# Mutations in a minibinder against a Chitinophagaceae PorT family protein

The starting design was a helical minibinder of 92 residues, modelled against a PorT family protein from Chitinophagaceae.

Target sequence: MKGGINIASYAWKSDYKRHQKETYNSKFKPNVLFHVGAVANYALTEEFSLQGGLAISGKGYKETWIDDDDDGGSSSGEKNKTSHSMFYLEIPINAVYHYKNFYVGAGPYFGYGLMGTWKWSAPGDSDSGNLFEKDDYGYSRADFGAKIQAGYRLNEKISLGLDYGIGLTKLERDWDNSPKNSVLSLSVSYWF

Starting design: GAFFMLTKKELKEIVEKLAKGEMTVEEVLKKYDLEKSDKREKKALKELAEALKGAKDKEDLRARLKKINRKFGLGPYYSAIMSIAKEVAEDQ

Modelled complex:
């Protein structure tokens, strides 16, 4: 059994990210979400194992910017906030190398978006919607990528883990500058 | 895409020209080298042009721009477009 926190971000093209920061004072921030699921380990040798998982995993990002509405010399810009919060059914499969109580691993993951909400707010205004709905953002529910993991076995039952998920599929296929998921996870695993 | 890489000056010029009816979408695509923009960006520009030209008043314009932002996720571009459109409407 495995659960923990996700520090979820989007990976943006560097030109796009720089443009947003320089032109609009955008700040890109992680969205702190969670994951929970099951993990199974199958020993191949004394040093190597294959790990498979099935989890609900939160992904997304946050962004803030300040409107430049000061045309007359007054600096009273409005702070805007947006957040994306998605939960995927996720299946990672990792090859894992063990050394003493440490382990490192890597492998692909496949995710299917179950639900996803965007929210936007400014002083006196707000809106929200569905990231996966075609009449809204129309994000792809499929999320394919790679995971790199490292961890430490505290004892026979409990492990601590650090995972980095690197999304390889665009969230929005029709957008050349579409971001991809980029998620850092901290987890505790309990082994029966 | 090219549309989300525009400078504030270019964005202001585009919004003003579209709102005043001084340029068509096709002319904007050509002048600002946006013809190779992806399908999403072109659709967003067309819907923006329709909203700027067709809005009956400031409240209608705000509602139309909010719907476009919901559909295309304009982020900081929405804020900038709203500000420019308000300025153009006040000049009339």
């Amino acid at each position: 059994m495995k659960g923990g926190i996700n520090i979820a971000s989007y990976a943006w093209k560097s030109d796009y990210k720089r443009h947003q920061k320089e032109t609009y004072n955008s700040k890109f921030k992680p969205n702190v979400l969670f994951h929970v699921g099951a993990v199974a380990n199958y020993a191949l040798t004394e040093e190597f194992s294959l790990q498979g998982g099935l989890a609900i995993s939160g992904k997304g990002y946050k962004e803030t910017w300040i409107d430049d509405d000061d045309d007359g010399g007054s600096s009273s810009g409005e702070k805007n906030k947006t957040s994306h919060s998605m939960f995927y059914l996720e299946i990672p499969i990792n090859a894992v190398y063990h050394y003493k109580n440490f382990y490192v691993g890597a492998g692909p993951y496949f995710g299917y978006g179950l639900m996803g909400t965007w929210k936007w707010s400014a002083p006196g205004d707000s809106d929200s919607g569905n990231l996966f709905e075609k009449d809204d953002y129309g994000y792809s529910r499929a999320d394919f990528g790679a995971k790199i993991q490292a961890g430490y076995r505290l004892n026979e039952k409990i492990s601590l883990g650090l995972d980095y998920g690197i999304g390889l599929t665009k969230l929005e296929r029709d957008w050349d500058n579409s971001p991809k998921n980029s998620v850092l996870s901290l987890s505790v695993s309990y082994w029966f | 895409g090219a549309f989300f890489m525009l400078t504030k000056k270019e964005l202001k010029e585009i919004v003003e020209k579209l709102a005043k009816g001084e340029m068509t979408v096709e002319e904007v695509l050509k002048k600002y080298d946006l013809e190779k923009s992806d399908k999403r960006e072109k659709k967003a520009l067309k819907e923006l042009a329709e909203a700027l030209k067709g809005a009956k008043d400031k409240e209608d314009l705000r509602a139309r721009l909010k719907k476009i932002n919901r559909k295309f996720g304009l982020g900081p571009y929405y804020s900038a477009i709203m500000s420019i459109a308000k300025e153009v409407a006040e000049d009339q």

The binder's N-terminal loop and helix 1 lay against a helical stretch of the target, from Asp15 to Tyr24. The start of helix 3 met the target loop around Trp175, while basic side chains on helix 4 paired with target Asp125, Asp127 and Asp136. Helix 5 rested on the target's aromatic Tyr24, Trp65 and Trp120.

All structures and binding outcomes here came from computed models of the complex, not from measurements. Each variant was compared with the parent sequence, meaning the best design up to that point.

## R70H

R70H left the modelled interaction about as strong as before. In binder helix 4, Arg70 had lain against target Trp118, formed salt bridges with Asp127 and Asp136, and hydrogen-bonded to the Ser128 backbone. Histidine still touched Trp118 and Asp136 but made none of those polar links, suggesting that the salt bridges were dispensable. The parent sequence was kept.

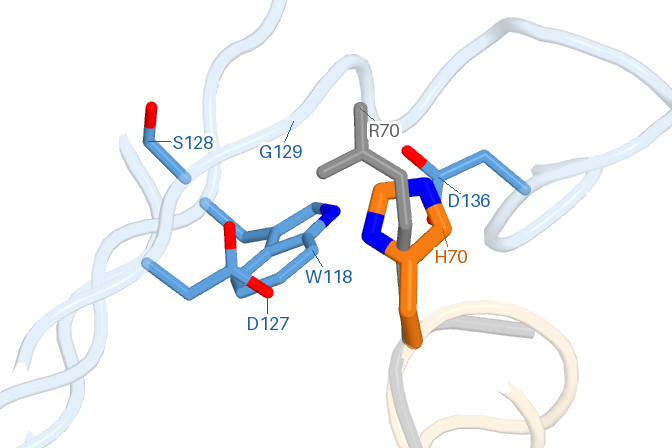
R70H beside target Trp118, Asp127 and Asp136, with the old side chain in gray, the new one in orange and target residues in blue. The close-ups each come from a single predicted structure, whose polar contacts are dashed; a bond that most other predictions lack is treated as absent in the text.

## R70H and Y77R

Together, R70H and Y77R were predicted to stabilize the complex greatly. In binder helix 5, Tyr77 had hydrogen-bonded to target His19. Arg77 bonded instead to target Tyr16 and Gln20 while staying against Tyr24, and binder His70 now hydrogen-bonded to target Asp127 and Asp136.

Since R70H alone had changed little, the gain probably came from arginine's long reach and hydrogen-bond donors at position 77, either alone or in cooperation with His70. Both mutations were carried forward.

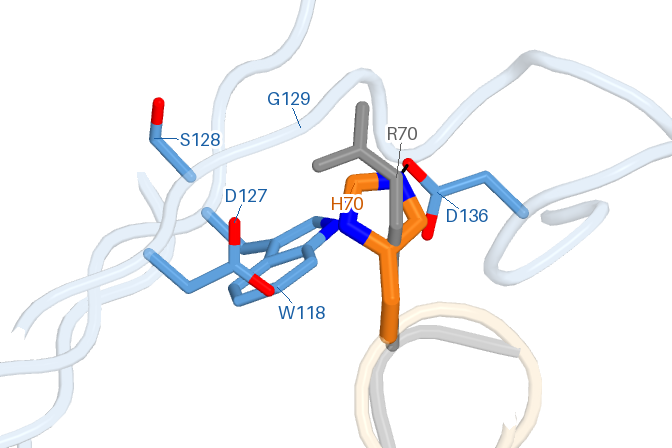
The R70H site of this variant, with target Trp118, Asp127 and Asp136.

## H70K and P76M

With H70K and P76M, the design was far less likely to bind, by the model. In the parent sequence, His70 had bonded to the target's aspartates, and Pro76 in helix 5 had nestled against target Tyr24 and Trp65. The variant could not be placed reliably, so its contacts were unknown and neither mutation could be singled out. Both were dropped.

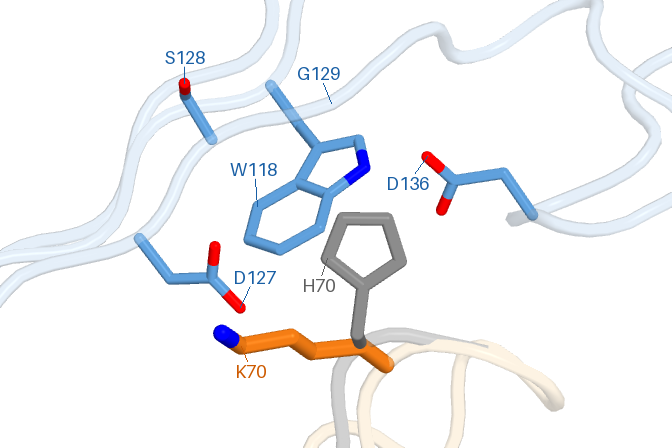
H70K overlaid on the parent's pose, near target Trp118, Asp127 and Asp136.

## E41N and G75L

E41N with G75L was predicted to destabilize the complex severely. Glu41 in binder helix 3 had touched and hydrogen-bonded to target Trp175, while the binder's loop residue Gly75 had only grazed target Trp65. No dependable arrangement emerged for the variant, which was discarded. Asparagine may have been too short, or leucine may have crowded the turn into helix 5.

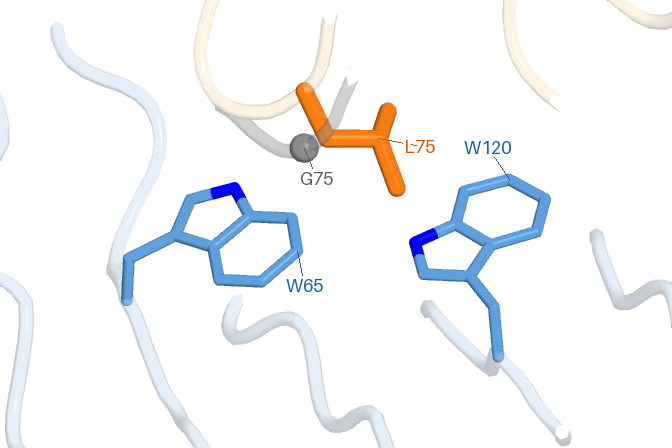
G75L superimposed on the parent's pose, with target Trp65 and Trp120.

## R77L

The modelled interaction became much weaker with R77L. Leucine could not replace binder Arg77's hydrogen bonds to target Tyr16 and Gln20, and it hardly reached Tyr24. Despite its aromatic rings, this part of the target appeared to favor a long side chain with a polar tip over a shorter hydrophobic one. Arg77 stayed.

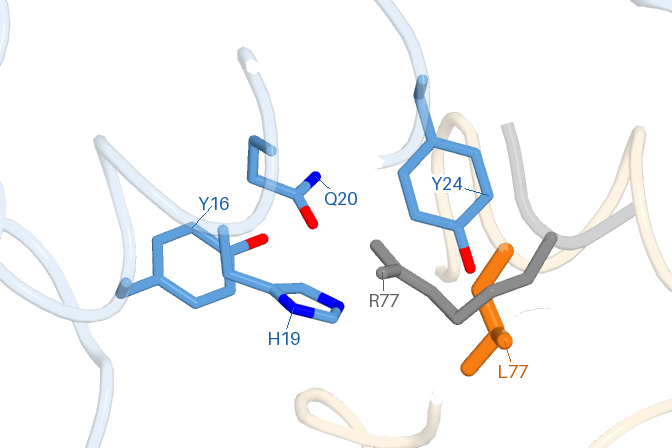
R77L among target Tyr16, His19, Gln20 and Tyr24.

## R40V and P76V

Combining R40V and P76V made binding far less likely in the model. In binder helix 3, Val40 still lay against target Glu172, Asp174 and Trp175 but lacked arginine's salt bridge to Glu172. Binder Val76 only brushed target Tyr24 and Asp67, losing proline's fit against Tyr24 and Trp65. The binder also shifted, and its Glu41 lost contact with target Trp175. Either mutation could have been responsible, and neither was kept.

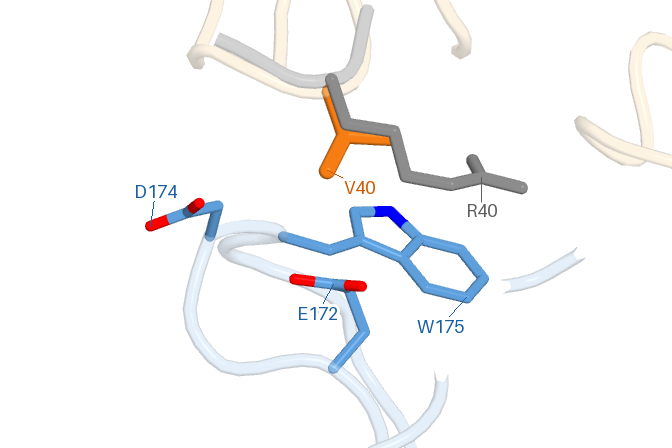
R40V next to target Glu172, Asp174 and Trp175.

## P76L

On its own, P76L was predicted to destabilize the complex greatly. Binder Pro76 had sat against target Tyr24 and Trp65, whereas the leucine variant had no trustworthy placement. Proline's compact ring may have suited those aromatic side chains, or its rigidity may have shaped the start of helix 5. It was retained.

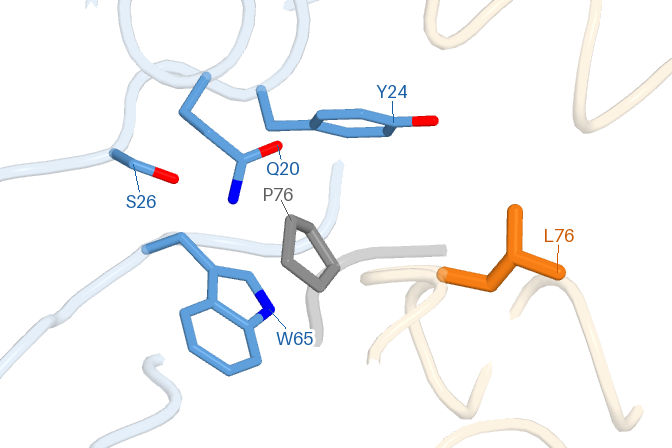
P76L laid over the parent's pose, with target Gln20, Tyr24, Ser26 and Trp65.

## K66D and H70E

K66D plus H70E weakened the modelled interaction sharply. In binder helix 4, Lys66 had formed a salt bridge with target Asp125, and His70 had bonded to target Asp127 and Asp136. The model found no convincing position for the variant. Repulsion between the new carboxylates and this acidic patch was a plausible cause, though each mutation's share was unknown. Neither was adopted.

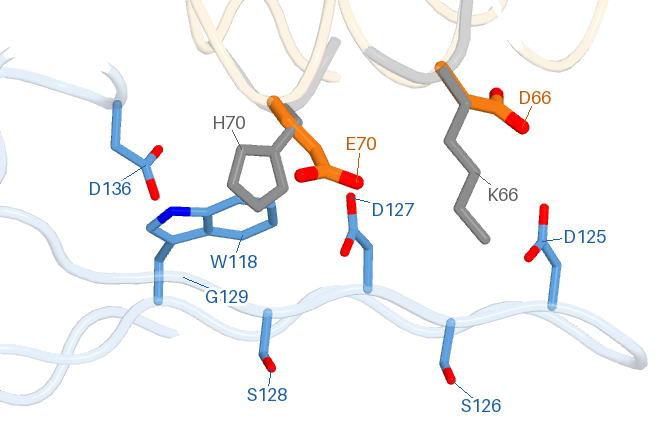
K66D and H70E overlaid on the parent's pose, near target Trp118, Asp125, Asp127 and Asp136.

## F4W

The F4W variant was less likely to bind, by the model. In the binder's N-terminal loop, Trp4 kept phenylalanine's contact with target Trp175 and its backbone hydrogen bond to His19, and also reached target Tyr16. However, binder Met5 lost contact with target Asp15, and binder Lys8 lost its bond to the target's Thr23 backbone. The larger ring may have displaced its neighbors, and Phe4 remained.

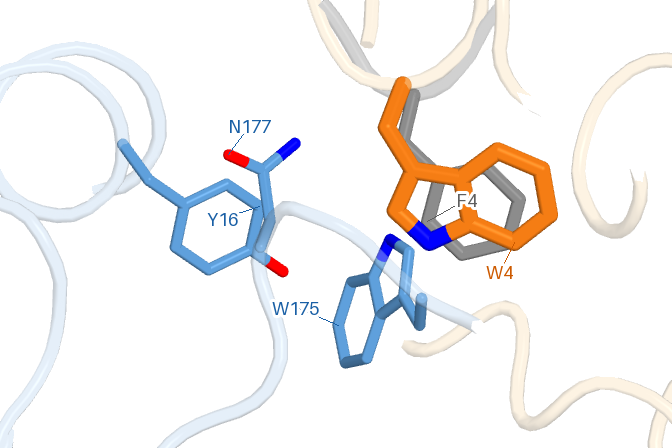
F4W beside target Tyr16, Trp175 and Asn177.

## R77H

A much weaker modelled interaction followed from R77H. Binder His77 still leaned on target Tyr24 but made no hydrogen bond to Tyr16 or Gln20, and binder His70 lost its bond to target Asp136. As with tyrosine in the starting design, contact with Tyr24 seemed unable to substitute for arginine's polar reach. The mutation was dropped.

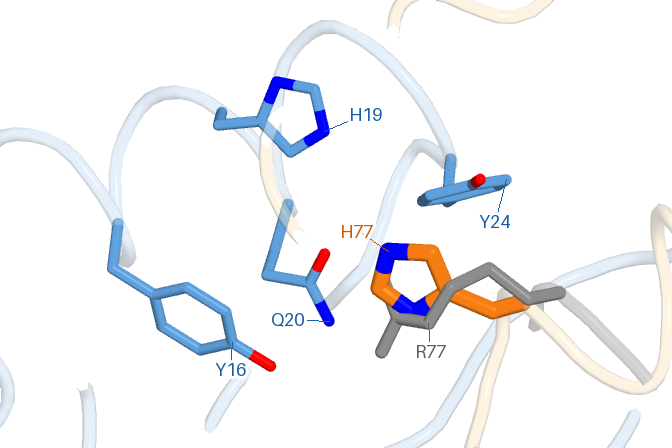
R77H with target Tyr16, His19, Gln20 and Tyr24.

## R40K

R40K was predicted to stabilize the complex. Binder Lys40 preserved arginine's salt bridge to target Glu172 and its contacts with Asp174 and Trp175. Its backbone also hydrogen-bonded to that of target Asp174, which binder Lys39 now touched. The slimmer side chain probably let helix 3 settle closer to this loop while keeping the positive charge that valine had lacked. R40K joined the parent sequence.

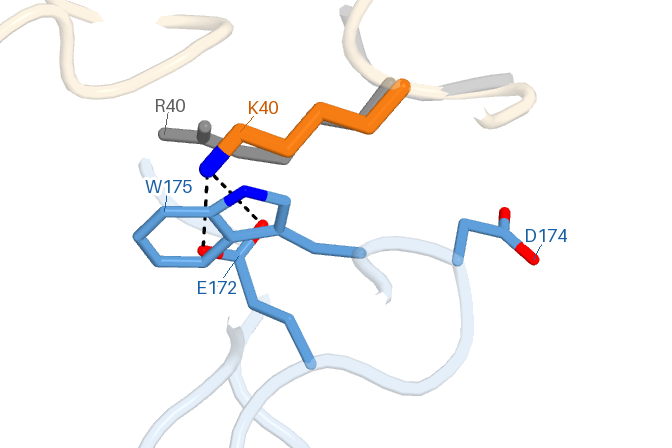
R40K against target Glu172, Asp174 and Trp175.

## K30E and A89F

With K30E and A89F, the design was about as likely to bind as before, by the model. Neither position 30 in binder helix 2 nor position 89 in helix 5 touched the target consistently, before or after mutation. That probably explained why a charge reversal and added bulk were tolerated. Neither was carried forward.

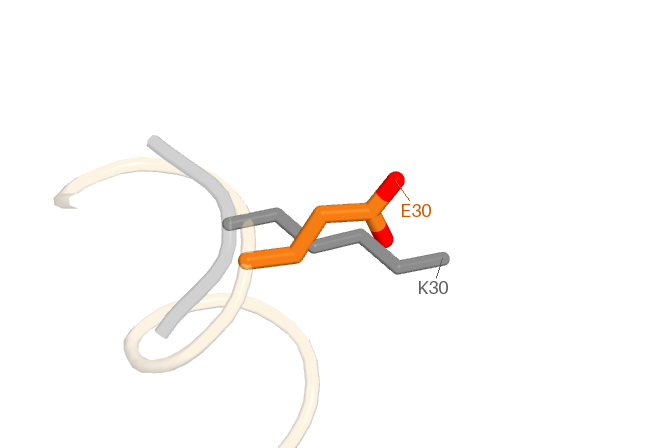
K30E, with no target residue near enough to draw.

## T24S

T24S had little predicted effect on the stability of the complex. It removed a methyl group from a binder loop where neither threonine nor serine made lasting contact with the target. The parent sequence kept Thr24.

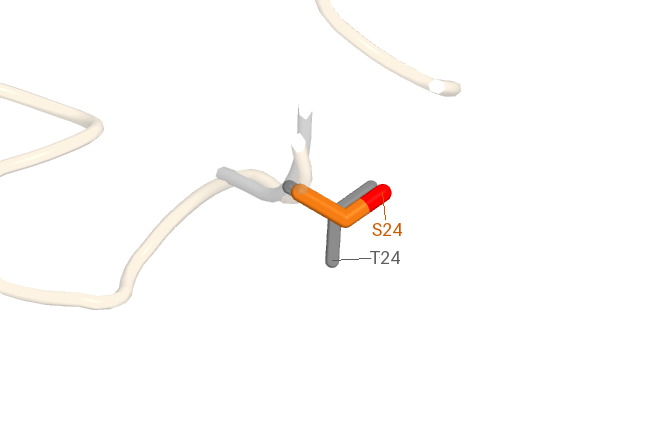
T24S, with no target residue within drawing range.

## T24S and A89F

Pairing T24S with A89F left the modelled interaction essentially unchanged. Both binder positions remained outside the steady interface. Binder Glu87 came near the similarly charged target Asp70, with no evident net cost. The pair was not adopted.

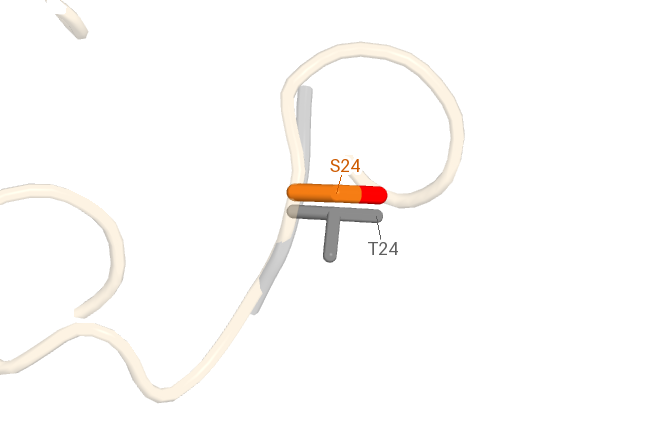
The T24S site of the paired variant, with no target residue close enough to show.

## F4L

F4L made the design far less likely to bind, by the model. Binder Leu4 retained the backbone bond to target His19 and the contact with Trp175, so its own contacts did not explain the loss. Elsewhere, binder Asp38 stopped resting against target Trp175 and Asp176, and binder Lys39 against Asp174. The phenyl ring may have helped hold that target loop in place, and Phe4 was kept.

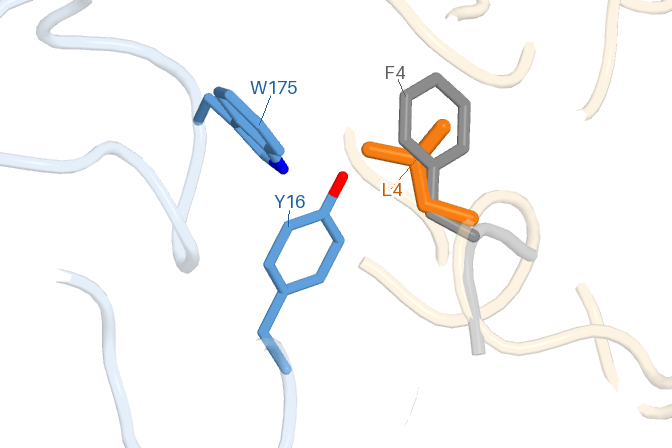
F4L near target Tyr16 and Trp175.

## A89F

A89F alone was predicted neither to stabilize nor to destabilize the complex appreciably. Near the end of binder helix 5, phenylalanine found no steady partner on the target, just as alanine had not. The parent sequence stood.

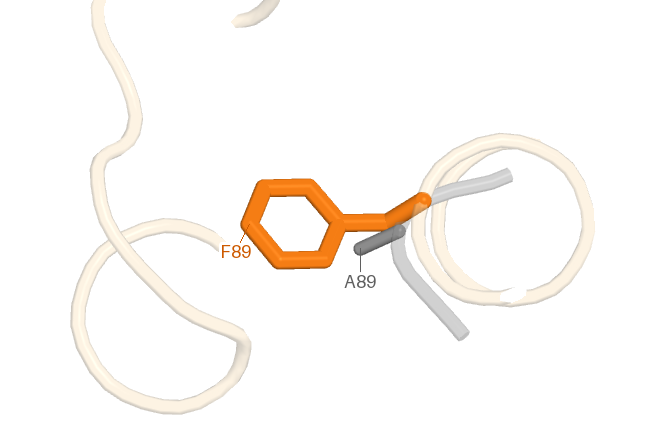
A89F, with no target residue close enough to appear.

## The final design: R40K, R70H and Y77R

The best design carried R40K, R70H and Y77R. Its interface was predicted with confidence, and its modelled interaction was much stronger than that of the starting design.

Final sequence: GAFFMLTKKELKEIVEKLAKGEMTVEEVLKKYDLEKSDKKEKKALKELAEALKGAKDKEDLRARLKKINHKFGLGPRYSAIMSIAKEVAEDQ

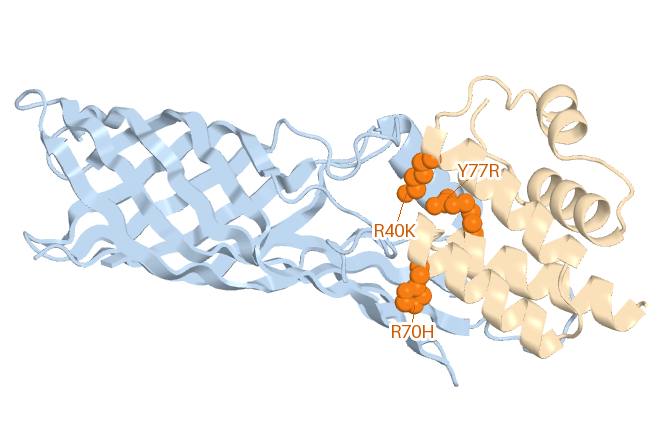
The whole final complex, with the target in pale blue, the binder in pale orange and the R40K, R70H and Y77R side chains as orange spheres.

## What this target wants from a binder

At the target's helical stretch, the predictions favored arginine at binder position 77, reaching target Tyr16 and Gln20 while resting on Tyr24. Beside it, they favored proline at 76, against target Tyr24 and Trp65.

At the target loop from Glu172 to Trp175, they preferred lysine to arginine at binder position 40, and phenylalanine to tryptophan or leucine at position 4. Binder Glu41 also bonded to target Trp175, although its contribution was never isolated. At the target's Trp118, Asp127 and Asp136, histidine served at binder position 70, with no predicted advantage over arginine on its own.

The predictions argued against leucine or histidine at binder position 77 and leucine at 76. From paired mutations only, they also discouraged acidic residues at 66 and 70, facing the target's aspartates. The mutations tried outside the interface, at binder positions 24, 30 and 89, offered no predicted gain.